Client: What is the target?

Consultant: A SPOR domain-containing protein from Conchiformibius. The site is mostly beta strand, bordered by helices and loops.

Client: These are my sequences, the binder being a 73-residue minibinder.

Target: MKKSVYALLLAMCSTIVCAAGQSTAVENDYENQGSFVIQSGAFADPMLADAQAGRVSLFGVPSTVVTRQRADGNFVRVVRSKRMKQKEAEALAERLFKEHSVSAMVIAD

Starting binder: QERERRKRIMIESFKKLIAQYGEEYARKFEKLLKKVKSKEEIDRLVDKFMKKIGQHDENLKEQLYDFLEDLLD

In silico complex, binder last:
Amino acid sequence: MKKSVYALLLAMCSTIVCAAGQSTAVENDYENQGSFVIQSGAFADPMLADAQAGRVSLFGVPSTVVTRQRADGNFVRVVRSKRMKQKEAEALAERLFKEHSVSAMVIAD
Amino acid sequence: QERERRKRIMIESFKKLIAQYGEEYARKFEKLLKKVKSKEEIDRLVDKFMKKIGQHDENLKEQLYDFLEDLLD
């Protein structure tokens, strides 16, 4: 009788730990994966933007060129990384400036 | 609510970037943020700010323009 009660409590503890671990991993992935990119350049000339994307990618921040239209109707080519966590984006943007003299900022979304 | 949080994060990131050029420029950047009220002012105010910090980095200038335009959205 008492051994069955201990087994039930151990099973409940094991289930709680697994559920907590699973929930933590899932929520961490959603909140921490998705919301920030590094913008490491803005250029009118698409060739300059392509060159910057290549440079920044070689520095360890894989980046591509996105064309945007400004409010005045002119086009700008921005160099943007993949999405990453806020703290990772902040650290890499600072490193790009300090180590490679790249003026980089963190963009939400 | 979430939009305002994202704006604060972007502001702090750009402020950190500006501060790396010189700590006093972070205060000038905050004054710029308070002055900018419309997208029509951005070009003139960015030019004025870049002169104040003594920077001729065209990439930084264009980045500041994009930042301010996004902020006013």

Consultant: Nothing here is measured; all structures and effects on binding are model predictions. The binder meets the site mainly with helices 1 and 4. Each variant is built on the running best and compared with it.

Client: What happens to affinity when Y65I/D66V is introduced?

Consultant: Predicted affinity rises, making this the running best. On helix 4, Ile65 only grazes target Arg70, where tyrosine rested. Position 66 trades salt bridges with target Arg68 and Arg70 for contact with target Val76, while binder Asp43 and Glu69 take up Arg70. A nonpolar partner plausibly suits Val76, but neither substitution is isolated.

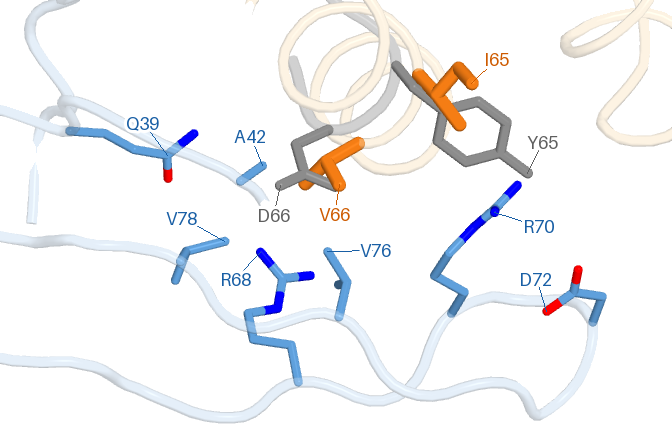
Y65I/D66V near target Arg68, Arg70 and Val76, with old side chains gray, new ones orange and target residues blue. Dashes in these pictures mark polar contacts in a single prediction; some don't hold up in repeat predictions, and the text doesn't count them.

Client: What's M10F/K39N likely to do to binding?

Consultant: Likely diminish it. On helix 1, Phe10 keeps methionine's contact with target Ile107 and adds Met105, which binder Phe67 loses. The ring may crowd its neighbor. On helix 3, Asn39 touches target Ala71 just as lysine does.

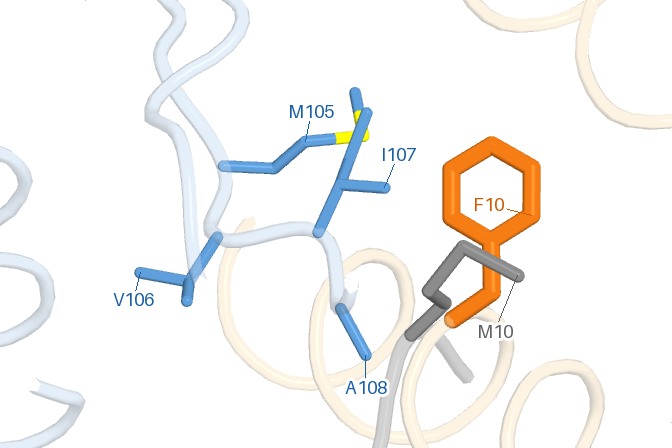
M10F beside target Met105 and Ile107.

Client: Does D43W make this a better binder?

Consultant: No, it's predicted to be about the same, so Asp43 stays. Tryptophan gives up the salt bridge to target Arg70 and lies against Ala71, but also removes a negative charge near target Asp72. Those effects may cancel.

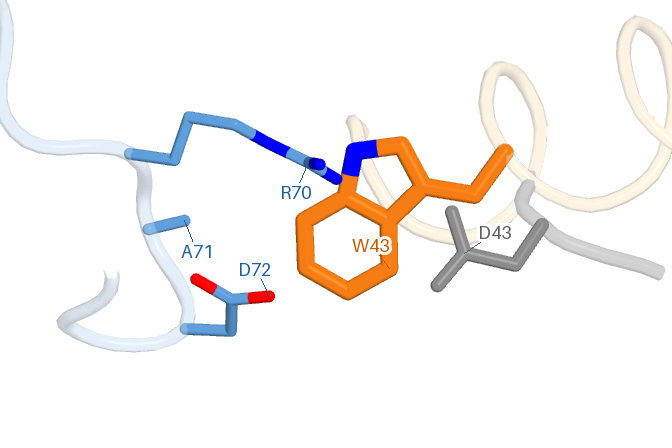
D43W near target Arg70, Ala71 and Asp72.

Client: Give a verdict on F67Y: tighter, looser, or same binding?

Consultant: Much looser, as modelled. Either ring touches target Met105, and binder Glu69 loses its hydrogen bond to target Ala71. That hardly explains so large a drop; perhaps the added hydroxyl is costly in nonpolar surroundings.

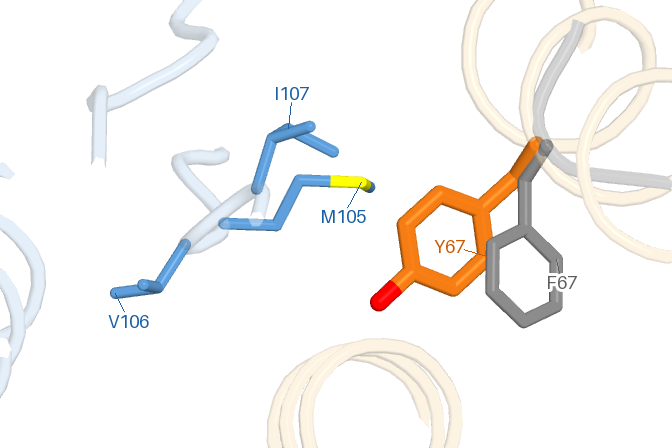
F67Y near target Met105 and Ile107, with the old binder laid onto the new pose.

Client: Is I9L/S13R something I'd regret ordering?

Consultant: Probably; predicted binding gets much worse. Leu9 loses isoleucine's contact with target Phe36. Arg13 reaches Phe36 and still touches Val106, but lacks serine's hydrogen bond to that target residue's backbone. Binder Arg6, Met10 and Phe67 also lose contacts, suggesting the bulk unseats the helix.

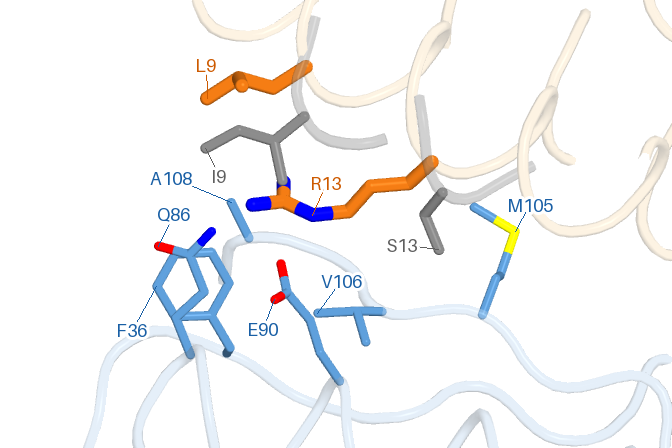
I9L/S13R beside target Phe36 and Val106.

Client: How does affinity respond to N59L?

Consultant: It's predicted to fall. At the start of helix 4, leucine keeps the contact with target Phe43 but cannot replace asparagine's hydrogen bond to the Ala42 backbone. This spot seems to need a polar side chain.

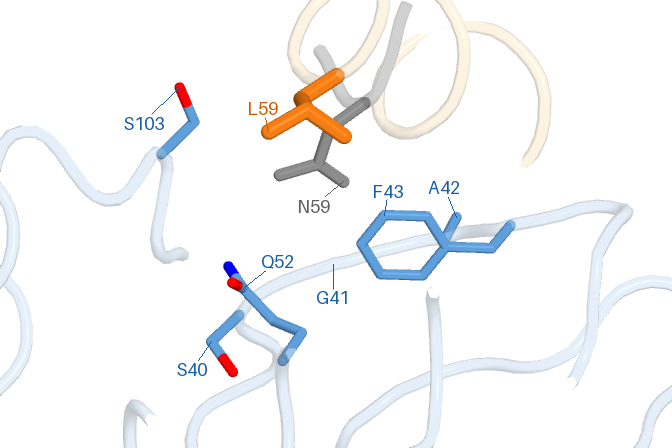
N59L beside target Ala42 and Phe43.

Client: What's I9V/E62N likely to do?

Consultant: Likely enhance binding, and it becomes the running best. The smaller Val9 keeps target Phe36 and adds Gln86. Where glutamate only leans on target Ala42, Asn62 also hydrogen-bonds to its backbone, and binder Gln63 gains a bond to target Gly41's backbone. Either substitution could be responsible.

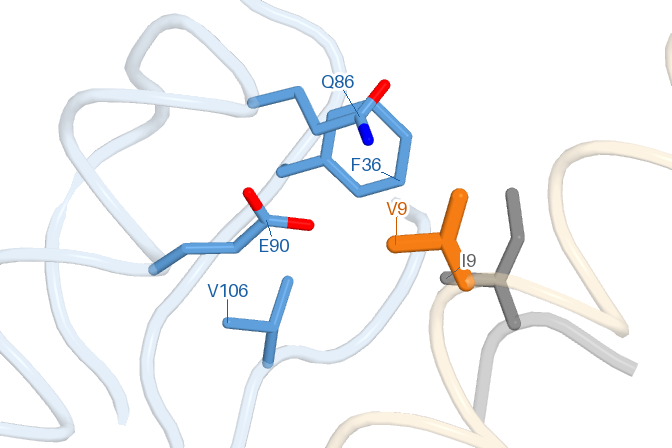
I9V beside target Phe36 and Gln86.

Client: Does N62V/E69M make a better binder?

Consultant: No, a far worse one by prediction. Val62 touches target Ala42 without the backbone hydrogen bond, and Met69 merely rests on target Arg70, where glutamate forms salt bridges with both Arg68 and Arg70. Both lost polar pairings could contribute.

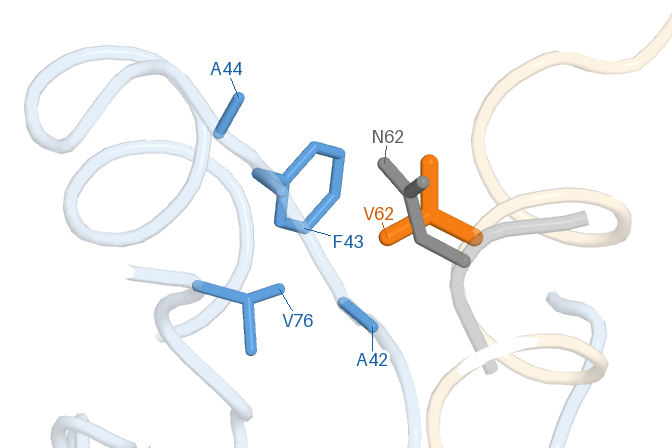
N62V beside target Ala42.

Client: Your verdict on E58D/I65N?

Consultant: About the same computed binding, so neither is kept. Either acid at 58 only brushes target Ala42. Asn65 sits closer to target Arg70 than isoleucine does, without evident benefit. Both positions look peripheral.

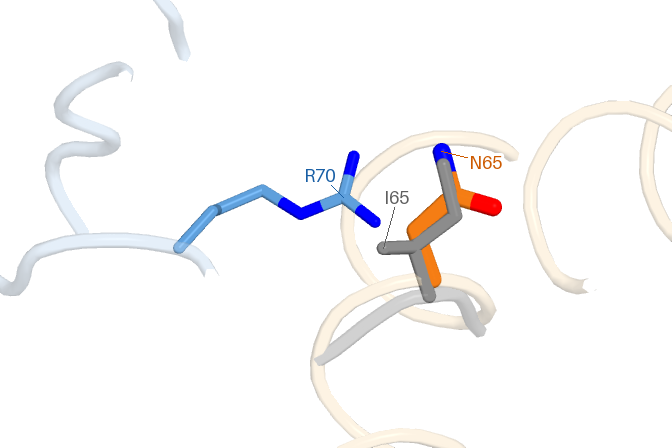
I65N beside target Arg70.

Client: Would I regret ordering R5V?

Consultant: Not really; predicted binding is about unchanged, and Arg5 stays. Valine has no lasting target contact, so arginine's hydrogen bond to target Gln86, early in helix 1, appears dispensable.

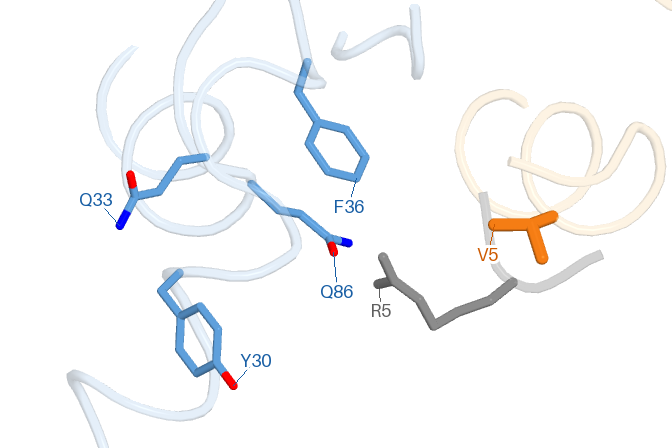
R5V near target Phe36 and Gln86.

Client: What happens to affinity with V9K?

Consultant: Modelled affinity falls. Lysine hydrogen-bonds to target Gln86 but abandons valine's contact with Phe36, and binder Met10 and Ser13 lose contacts too. A compact nonpolar side chain probably seats helix 1 better.

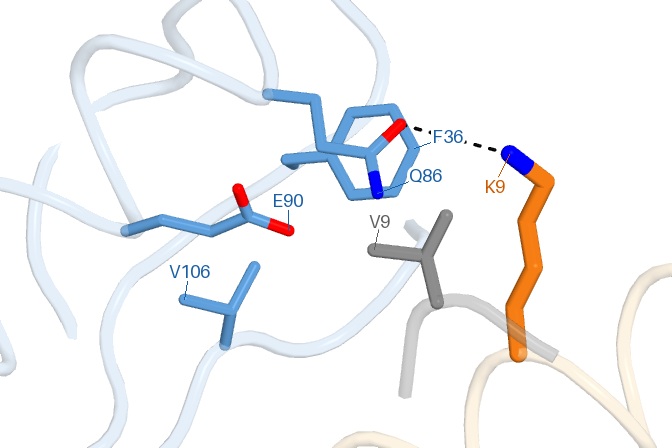
V9K beside target Phe36 and Gln86.

Client: What's S13L likely to do?

Consultant: Likely diminish binding sharply. Leucine touches target Phe36, Glu90 and Val106, and binder Lys16 gains a salt bridge to Glu90, yet serine's bond to the Val106 backbone is gone. As with arginine here, extra contact apparently cannot replace a small hydrogen-bonding side chain.

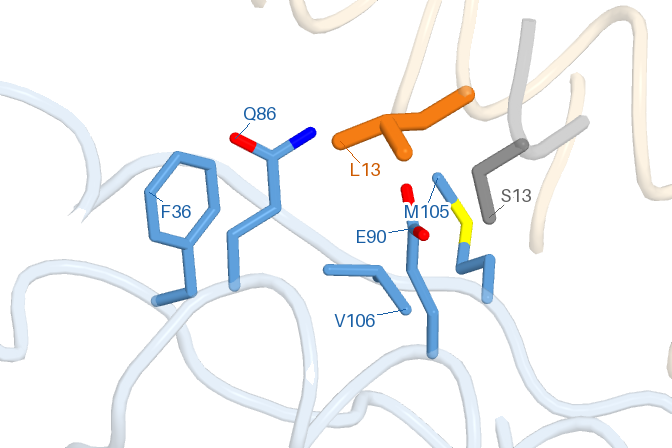
S13L among target Phe36, Glu90 and Val106.

Client: Does F14W/D57L improve the binder?

Consultant: No, it's predicted to be far worse. Trp14 touches target Met105 as phenylalanine does, and Leu57, in a loop, loses aspartate's faint contact with target Ser103. Binder Asp70 also loses its salt bridge to target Arg80. The larger ring may fit poorly, but the contacts leave the cause unclear.

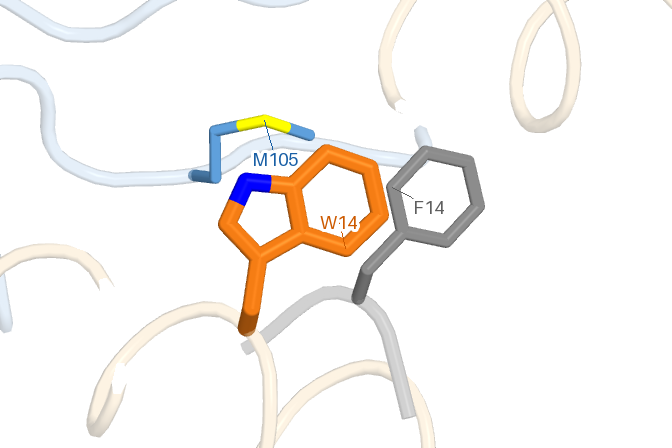
F14W beside target Met105.

Client: Tighter, looser, or the same with L17V?

Consultant: Tighter, as predicted, so this becomes the running best. On helix 1, valine keeps leucine's contact with target Ser103 and exchanges Phe97 for Met105. The shorter, branched side chain probably fits more snugly by that methionine.

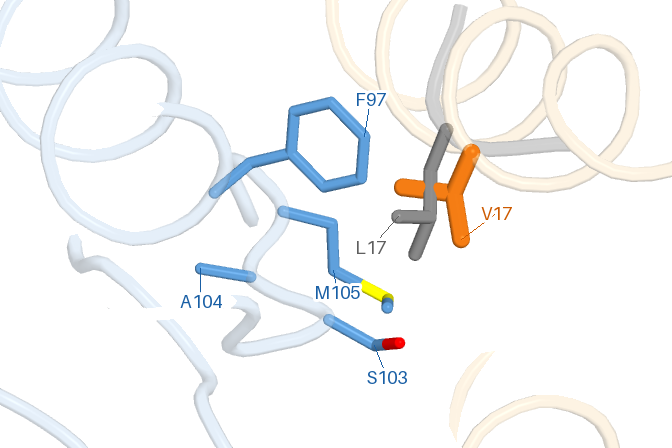
L17V among target Phe97, Ser103 and Met105.

Client: Is E41G/Q63M an order I'd regret?

Consultant: Probably; predicted binding gets worse. Met63 covers much the same surface as glutamine but forfeits hydrogen bonds to target Gln39 and the backbones of Gly41 and Ser103. Position 41 of the binder makes no lasting target contact either way, though glycine could destabilize helix 3.

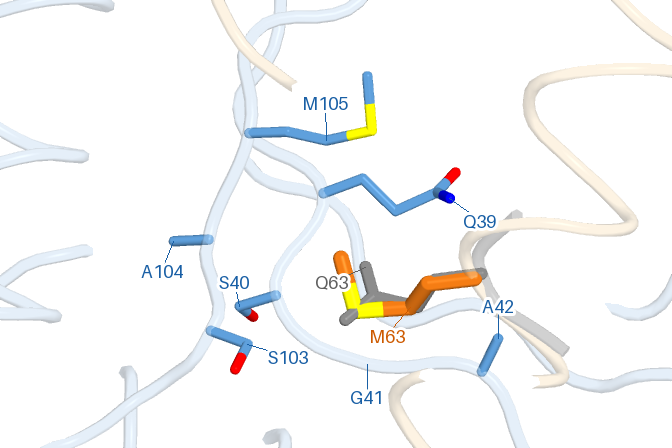
Q63M near target Gln39, Gly41 and Ser103.

Client: What does M10L/D43A do to affinity?

Consultant: Predicted affinity falls steeply. Leu10 touches target Met105 instead of Ile107 and Ala108, and binder Arg5, Arg6 and Val9 lose contacts. Ala43 drops the salt bridge to target Arg70. Since tryptophan drops that bridge harmlessly in an earlier background, I suspect position 10, without proof.

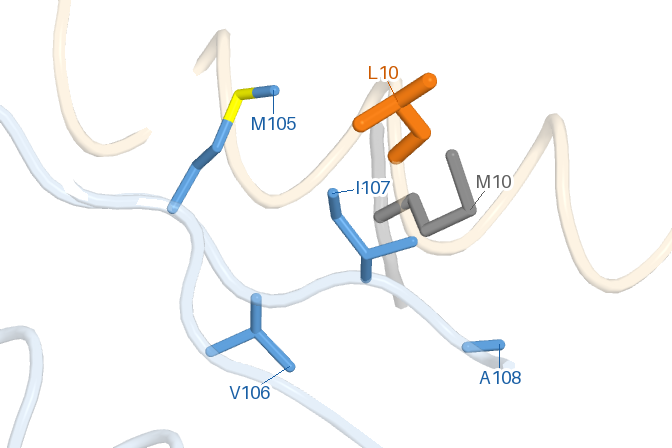
M10L near target Met105, Ile107 and Ala108.

Client: What's R6W/Q63Y likely to do?

Consultant: Likely diminish binding greatly. Trp6 keeps arginine's contacts with target Phe36 and Ala108, adding Ser35. Tyr63 hydrogen-bonds to the target backbone at Gln39 and Ser103 but no longer Gly41, while binder Asn59 and Asn62 lose their bonds to target Ala42. The ring may push helix 4 out of place, though Trp6 could share the blame.

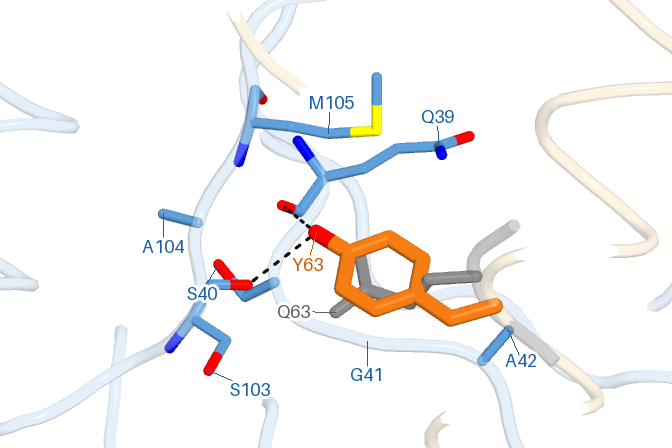
Q63Y near target Gln39, Gly41, Ala42 and Ser103.

Client: Does R6H make a better binder?

Consultant: No, it's about the same in the model, so Arg6 stays. Histidine touches target Phe36 and Ala108 just as arginine does, suggesting a full positive charge is unnecessary here.

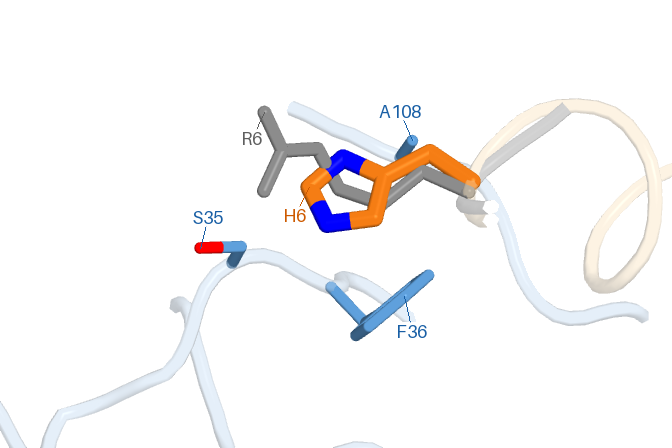
R6H beside target Phe36 and Ala108.

Client: Which design is best overall?

Consultant: The one carrying I9V/L17V/E62N/Y65I/D66V. It is predicted to bind far better than the starting binder, with a confidently modelled interface.

Final binder: QERERRKRVMIESFKKVIAQYGEEYARKFEKLLKKVKSKEEIDRLVDKFMKKIGQHDENLKNQLIVFLEDLLD

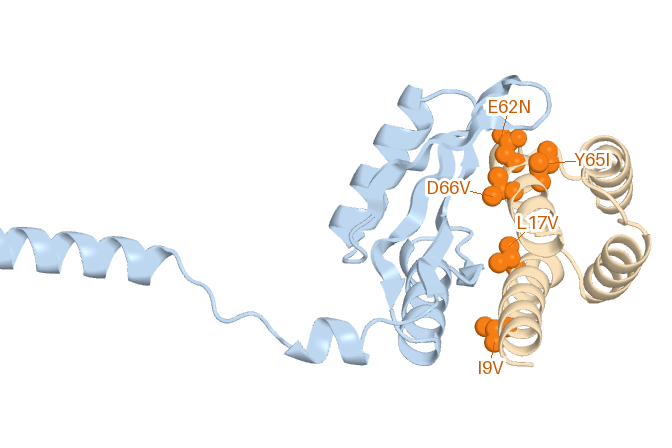
The final complex, with target pale blue, binder pale orange and side chains that differ from the start as orange spheres.

Client: So what does this target want from a binder?

Consultant: On helix 1, the predictions favor a close, mostly nonpolar fit: Val9 against target Phe36, Met10 against Ile107 and Ala108, and Phe14 and Val17 against Met105, with small Ser13 hydrogen-bonding to the backbone of target Val106.

On helix 4, they favor the amides Asn59, Asn62 and Gln63, bonding to the target backbone at Gly41, Ala42 and Ser103. Further along, they favor nonpolar Val66 against target Val76 and Val78, phenylalanine at 67, and acidic Glu69 and Asp70 facing target Arg68, Arg70 and Arg80. Binder positions 5, 6, 43, 58 and 65 tolerate at least some change.

They argue against bulk at 13, lysine at 9, tyrosine at 67 and nonpolar replacement of Asn59. Replacing Met10, Phe14, Asn62, Gln63 or Glu69 also looks risky, though that evidence comes only from paired substitutions.